# Mutations in a helical minibinder against a Halorubrum ArsR family regulator

A tyrosine stood out midway along the binding site on the ArsR family transcriptional regulator from Halorubrum, an aromatic ring in a helical strip of valines and leucines bordered by charged residues. None of the binders described here was made or assayed, and all structures and outcomes were computed.

Target sequence: MSINNTPETRAFLSVLEAMDGPATMADIRKRTSLNEDKRHYQFKKLEKAGIINVEYKEWGGTSTAPMKEAQLTESGEELLESGFLDEETSEFERANVDIVELAEEVRTYNEFLKNSVYEDVKTLTKRVADLEEQITK

Starting binder sequence: SNEELREEVEEKLAEIQELIEEGEKLRAVRTMREVLEILLILLESGEPEQQEFAQYAFREVAELVDQVAQ

Predicted starting complex, target first:
């Protein structure tokens, strides 16, 4: 299995399975207990692993981010067909989790959070500079 | 210190709110820029506490930008 079978990943993929089709960030938020950071991380983790494709939907506001939508790829469908979400498979995966691989995912998640906040601050800084220019001209 | 910088950010956030209510948009925007520069300094530390604070303050500034832009 090329991705860690964590509770958060199972929760995310369970929404896609239940909907039998695309799921937006809003769908994931409504159907899971994942907080915003964990939802964004799962989008990135699963897209990088080739399990989902991510599409950006129209956004409705000034500083509102675009709505993300996930859809299973062929590899994602095969992963679910292999029993990734089955209770027995989940217990087996947890029992066989390599402690080194788990530590690496924690580190990867923390790095993701750091980079995400940094990029957000830089983006907002550009917007503030543009706003200042608009006001002064 | 990072604690002093976080206090400065909180003070500036309150100041921005007051400036917006008084119609002082240019001063508010310049104060927003000062806050964001401080957040970049806090993030350079790499510490989770500063990262968490920067995320909080980022959200506050984003709301204030929306108020000014209206």
């Amino acid at each position: 299995m090329s991705i860690n079978n964590t509770p958060e990943t199972r929760a995310f993929l369970s929404v896609l399975e239940a909907m039998d089709g695309p799921a937006t960030m809003a769908d994931i938020r409504k159907r899971t207990s994942l907080n915003e950071d964990k939802r964004h991380y799962q989008f990135k983790k699963l897209e990088k692993a080739g399990i989902i494709n991510v599409e950006y939907k129209e956004w409705g506001g000034t500083s509102t981010a675009p709505m993300k939508e996930a859809q299973l790829t062929e590899s994602g469908e095969e992963l679910l067909e292999s029993g990734f979400l089955d209770e027995e498979t989940s217990e087996f995966e947890r029992a066989n989790v390599d402690i080194v691989e788990l530590a690496e995912e924690v580190r990867t998640y923390n790095e993701f959070l750091k980079n995400s906040v940094y990029e957000d601050v830089k983006t907002l800084t550009k917007r503030v500079a543009d706003l200042e220019e608009q006001i002064t001209k | 210190s990072n604690e002093e910088l976080r206090e400065e950010v909180e003070e500036k956030l309150a100041e921005i709110q007051e400036l917006i209510e008084e119609g002082e948009k240019l001063r508010a925007v310049r104060t927003m820029r000062e806050v964001l520069e401080i957040l970049l300094i806090l993030l350079e530390s790499g510490e989770p506490e500063q990262q968490e604070f920067a995320q909080y303050a980022f959200r506050e500034v984003a709301e204030l930008v929306d108020q000014v832009a209206q």

The 70-residue binder met the target with its second and third helices. Each mutant was built on the working design, the best design up to that point, and compared with it.

## L to W at position 26 and A to Y at position 62

The predicted consequence of these mutations for complex formation was a loss. In binder helix 2, L26 had rested against target E132, I135 and T136, while A62 in helix 3 had grazed target L124. The mutant could not be placed reliably on the target. Crowding by either aromatic ring was plausible, but their effects could not be separated.

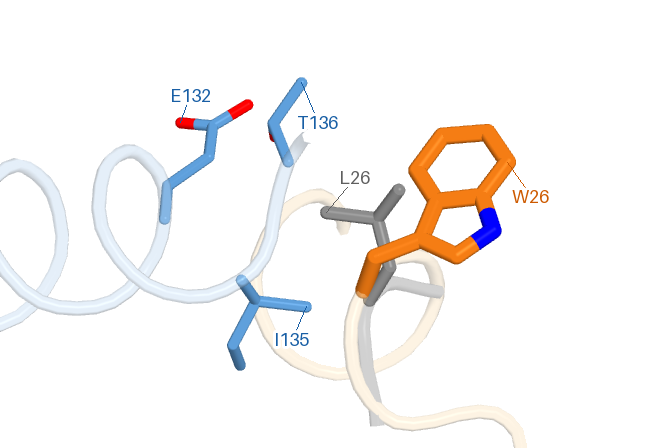
L to W at binder position 26, with the old side chain in gray, the new one in orange, and target E132, I135 and T136 in blue. Throughout, dashed lines are the polar contacts of just the one model drawn; the text counts only contacts that most of the models share.

## M to W at position 32

With tryptophan at position 32, the complex was predicted to be less stable. Binder M32 in helix 2 had lain against target V128, and the mutant had no dependable bound arrangement. A rigid indole probably could not fit where the flexible methionine had.

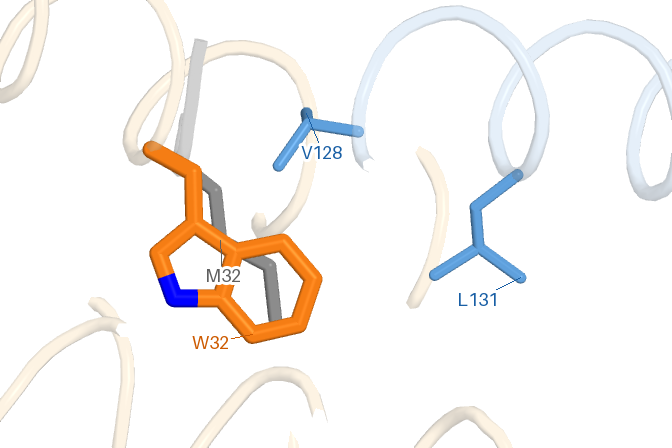
M to W at binder position 32, with target V128 and L131.

## F to A at position 58

Predicted affinity after the change to alanine stood above that of the working design, and the mutation was kept. In binder helix 3, F58 had pressed against target D120, V121 and L124, whereas A58 only brushed V121 and L124. The hydrogen bond from binder Q55 to target D37 also disappeared. These losses did not explain the gain, although removing the ring may have let the helices settle together more comfortably.

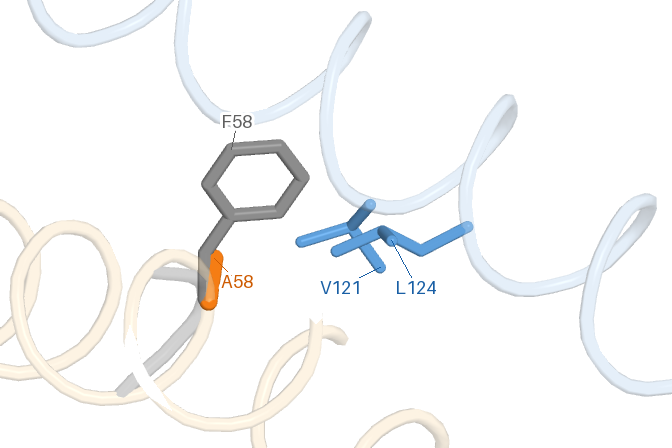
F to A at binder position 58, with target V121 and L124 and the old binder overlaid on the new pose.

## L to F at position 43 and A to D at position 62

This pair brought a predicted loss in complex formation. Binder L43 in helix 2 had contacted target V117 and Y118, and binder A62 had contacted target L124, but no reliable pose emerged for the mutant. A bulkier ring, a carboxylate buried against leucine, or both could have been responsible.

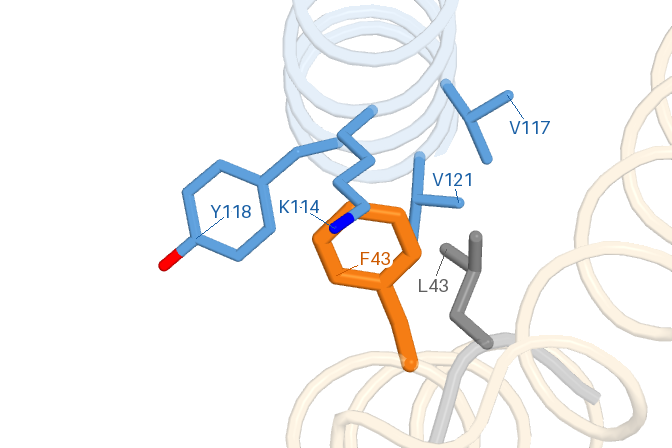
L to F at binder position 43, with target K114, V117, Y118 and V121.

## L to Q at position 36

Once the binder acquired glutamine at position 36, the modelled complex was far less stable. Binder L36 in helix 2 had nestled among target V121, L124, T125 and V128, at the centre of the nonpolar strip. The mutant's placement was uncertain. Burying an amide costs it hydrogen bonds to water, and this surface probably offered little in return.

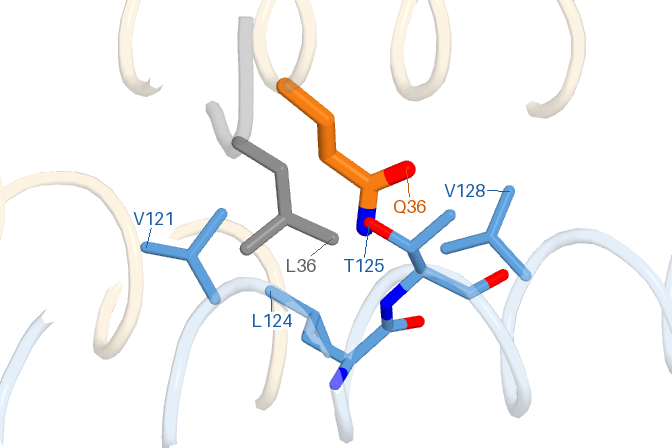
L to Q at binder position 36, with target V121, L124, T125 and V128.

## M to S at position 32 and E to R at position 44

Computed affinity after these helix 2 mutations was about level with that of the working design, and neither was kept. Binder S32 only skimmed target V128, where methionine had made fuller contact, and neither E44 nor R44 engaged the target consistently. Binder A69 gained contact with target L131, while binder L36 drew away from target V128. Position 32 appeared to tolerate a smaller side chain more readily than a larger one.

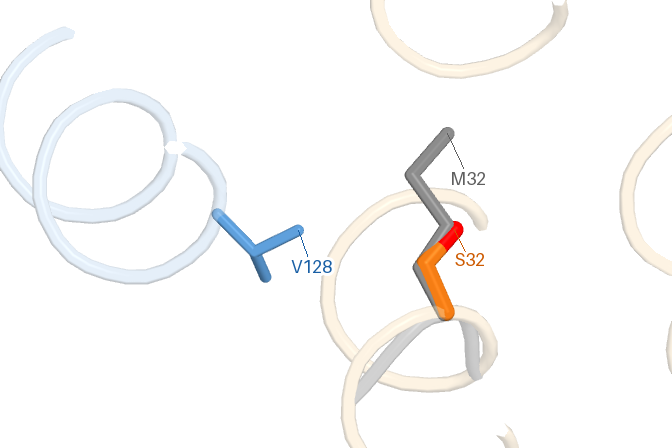
M to S at binder position 32, with target V128 and the old binder overlaid on the new pose.

## L to Y at position 19 and Q to V at position 51

The predicted effect of this pair on complex formation was a large gain, and both mutations joined the working design. In binder helix 3, Q51 had contacted target K114, whereas V51 lay against both L113 and K114. Valine plausibly suited the leucine and the hydrocarbon stem of the lysine better than an amide did. Position 19 in binder helix 1 had no lasting target contact before or after, but a contribution from it could not be excluded.

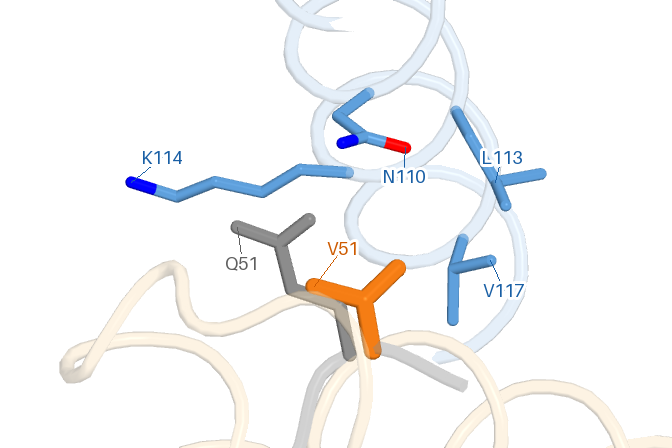
Q to V at binder position 51, with target N110, L113, K114 and V117.

## A to P at position 58

With proline at position 58, the complex was expected to be less stable. Binder P58 added faint contacts with target V117 and D120 to those alanine had made with V121 and L124. Binder Q55 regained its hydrogen bond to target D37 and shifted from target V117 to L113. Proline lacks a backbone amide hydrogen and may have distorted helix 3, which alanine would have supported.

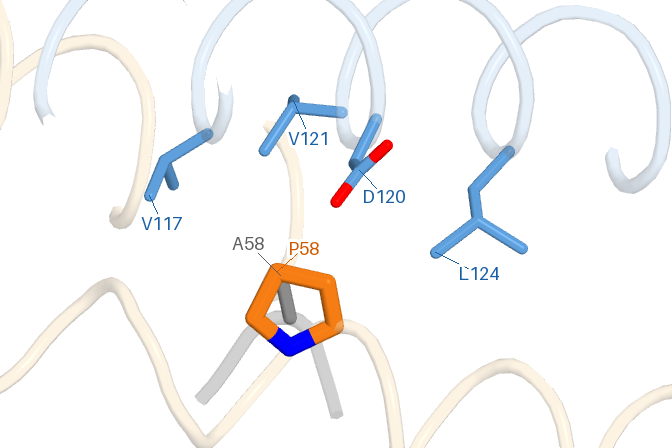
A to P at binder position 58, with target V117, D120, V121 and L124.

## L to V at position 26 and P to N at position 48

Predicted affinity after these mutations fell below that of the working design. Binder V26 still met target I135 and T136 but no longer reached E132. At the start of binder helix 3, N48 contacted target N110 as proline had. The shorter reach of valine was a possible cause, although it was not examined alone.

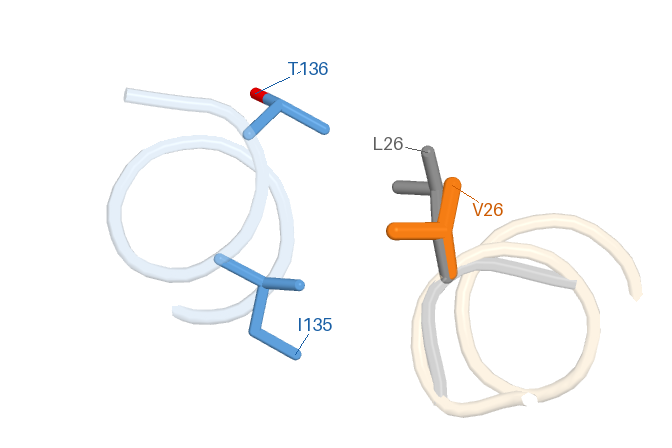
L to V at binder position 26, with target I135 and T136 and the old binder overlaid on the new pose.

## L to F at position 43 and E to Q at position 44

For complex formation, the computed result of these mutations was a large loss. Binder F43 kept the leucine's contacts with target V117 and Y118, while Q44 lost the glutamate's glancing contact with target K114. Binder L36 and L39 both parted from target V121, and binder V51 from target L113, although binder Q55 gained a hydrogen bond to target D37. The ring may have propped the helices apart. Both mutants containing F43 fared worse, but each carried another mutation.

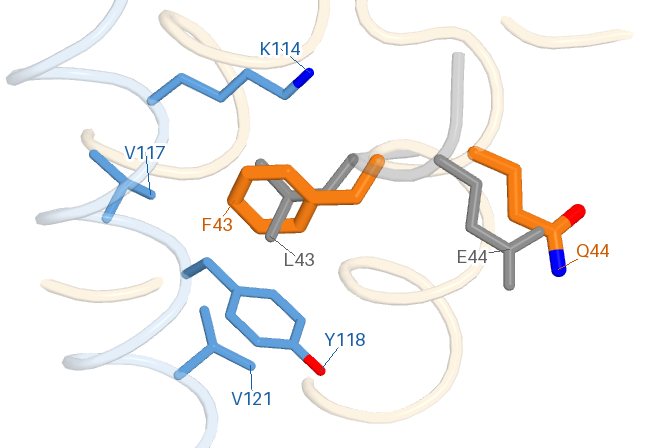
L to F at binder position 43 and E to Q at position 44, with target K114, V117, Y118 and V121 and the old binder overlaid on the new pose.

## E to N at position 44 and P to I at position 48

With these mutations in place, the modelled complex was about as stable as before, and neither was retained. Binder N44 gave up the light contact with target K114, and binder I48 took the place of proline against target N110. Neither edge position seemed to need its original side chain.

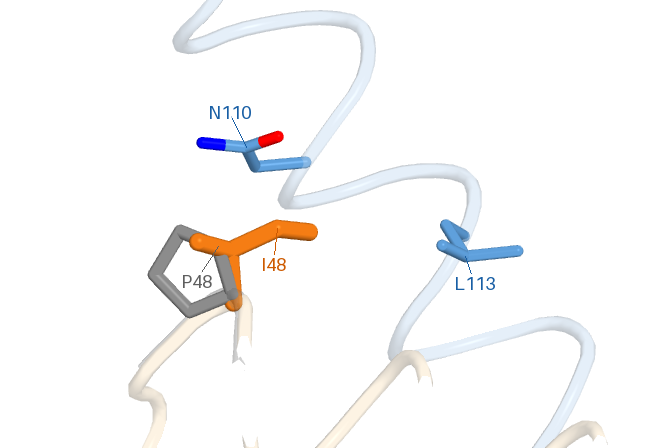
P to I at binder position 48, with target N110 and L113.

## Q to N at position 55

Predicted affinity after the change to asparagine rose above that of the working design, and the mutation was carried forward. In binder helix 3, N55 preserved the contact with target V117 and formed a hydrogen bond to target D37. One turn along, binder R59 recovered its starting salt bridge to target E36 and added one to D37.

The shorter amide may have drawn helix 3 toward this acidic patch. Because the hydrogen bond had also appeared with glutamine in poorer mutants, the benefit probably involved the wider polar network.

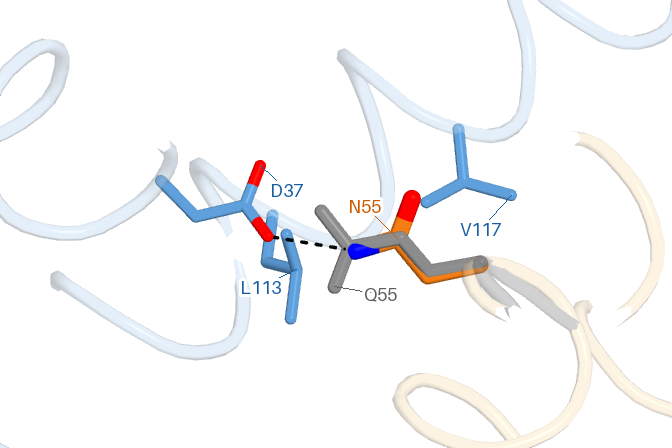
Q to N at binder position 55, with target D37, L113 and V117 and the old binder overlaid on the new pose.

## E to D at position 4 and D to E at position 66

This pair made no appreciable difference to predicted complex formation and was not kept. Binder position 4, in helix 1, made no sustained target contact with either side chain. In binder helix 3, E66 maintained the salt bridge that aspartate had formed with target R127.

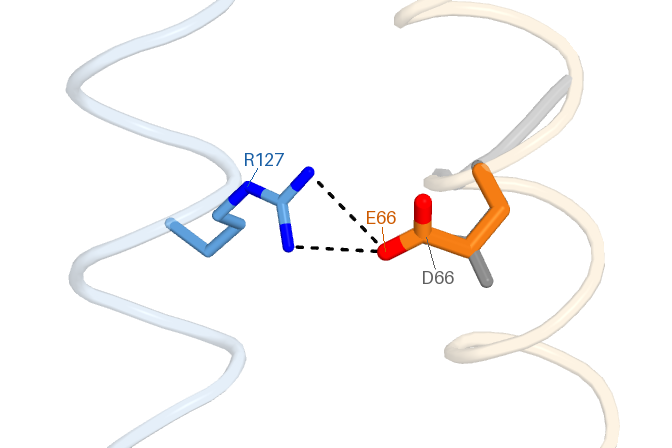
D to E at binder position 66, with target R127.

## D to E at position 66

When the binder acquired E66 alone, the complex was again predicted to be about as stable as before, and aspartate stayed. The salt bridge to target R127 persisted, suggesting that the long, flexible arginine could accommodate either length of acid.

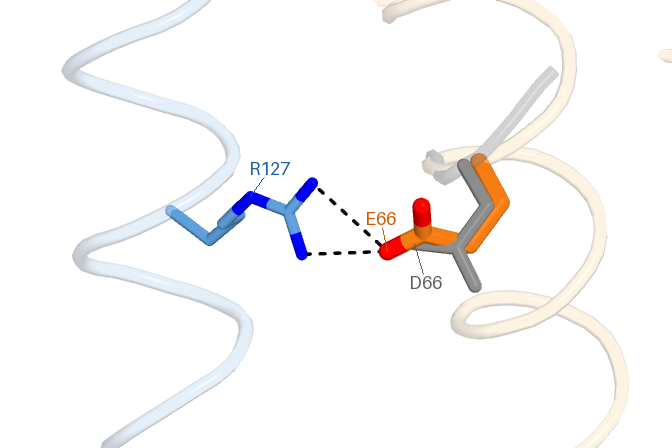
D to E at binder position 66, shown beside target R127.

## E to F at position 37

Computed affinity after the change to phenylalanine remained about level with that of the working design, which was left unchanged. Neither E37 nor F37 in binder helix 2 held a contact with the target, so the ring apparently had no partner there. The adjacent binder L36 regained contact with target V128 without evident benefit.

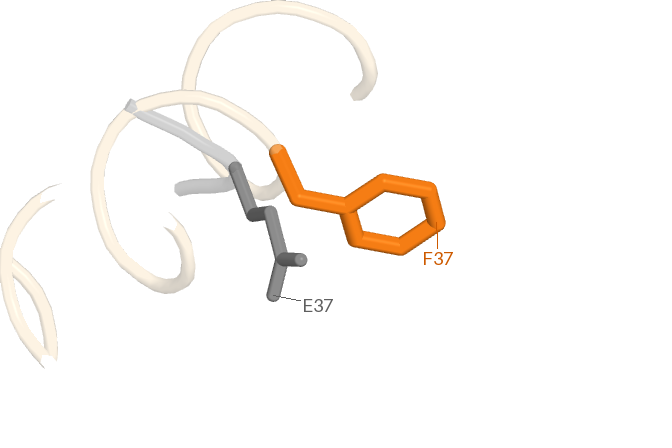
E to F at binder position 37, with no target residue near enough to be drawn.

## E to A at position 49 and D to E at position 66

The predicted consequence of this pair for complex formation was negligible, and it was not adopted. Position 49 in binder helix 3 did not engage the target steadily as either glutamate or alanine. Binder E66 kept the pairing with target R127, and binder L36 again picked up target V128.

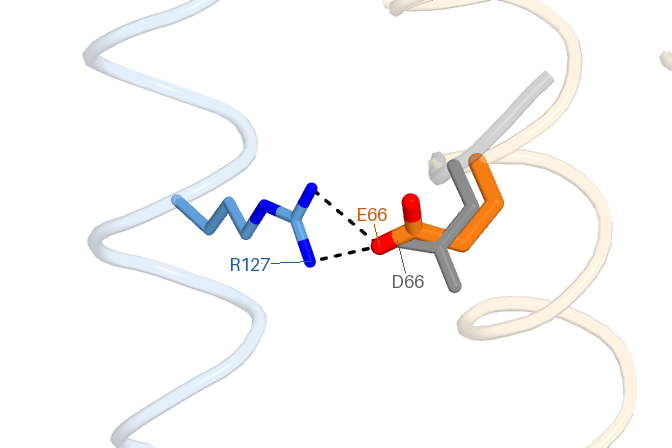
D to E at binder position 66, drawn with target R127.

## E to M at position 10

With methionine at position 10, the complex was predicted to be less stable. Neither side chain at this site in binder helix 1 made a persistent contact with the target, so the contacts did not explain the result.

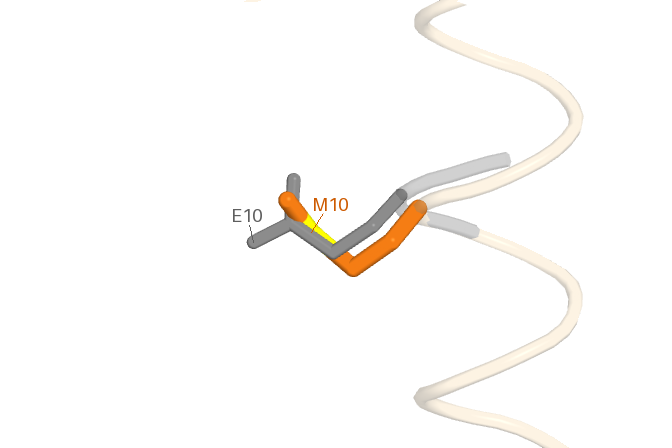
E to M at binder position 10, with no target residue close enough to appear.

## The final design and what the target favored

The best design overall carried L to Y at position 19, Q to V at position 51, Q to N at position 55 and F to A at position 58. Its predicted binding was far better than that of the starting binder, and its interface was modelled with confidence.

Final binder sequence: SNEELREEVEEKLAEIQEYIEEGEKLRAVRTMREVLEILLILLESGEPEQVEFANYAAREVAELVDQVAQ

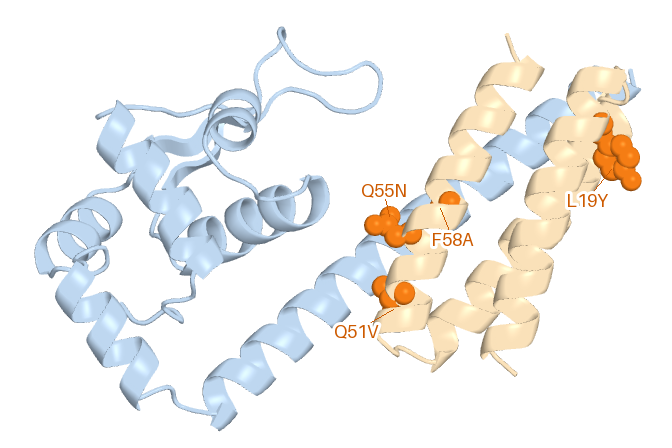
The final complex, with the target in pale blue, the binder in pale orange and the side chains that differ from the start as orange spheres.

The predictions favored aliphatic side chains along the target's nonpolar strip. Binder L26, V29, L36, L39, L40 and L43 in helix 2 covered the stretch from target V117 to T136, with the clearest evidence for a nonpolar residue at position 36. From helix 3, binder V61, A62, V65 and V68 lined target L124, R127 and L131. A small, helix-compatible alanine was preferred at binder position 58. Valine at position 51, against target L113 and K114, belonged to the largest gain, shared with binder Y19.

Along the borders, the models favored complementary polar groups: a short amide at binder position 55 and R59 facing the acidic patch of target E36 and D37. Binder R30 and R33 paired with target E132, and either acid at binder position 66 suited target R127.

The predictions argued against glutamine at binder position 36, tryptophan at 32, phenylalanine or proline at 58 and, for unclear reasons, methionine at 10. Paired mutations also cast doubt on phenylalanine at 43, bulky or charged residues at 62, and replacing the leucine at 26. Overall, they favored a close-fitting aliphatic face without added aromatic bulk, flanked by matching charges.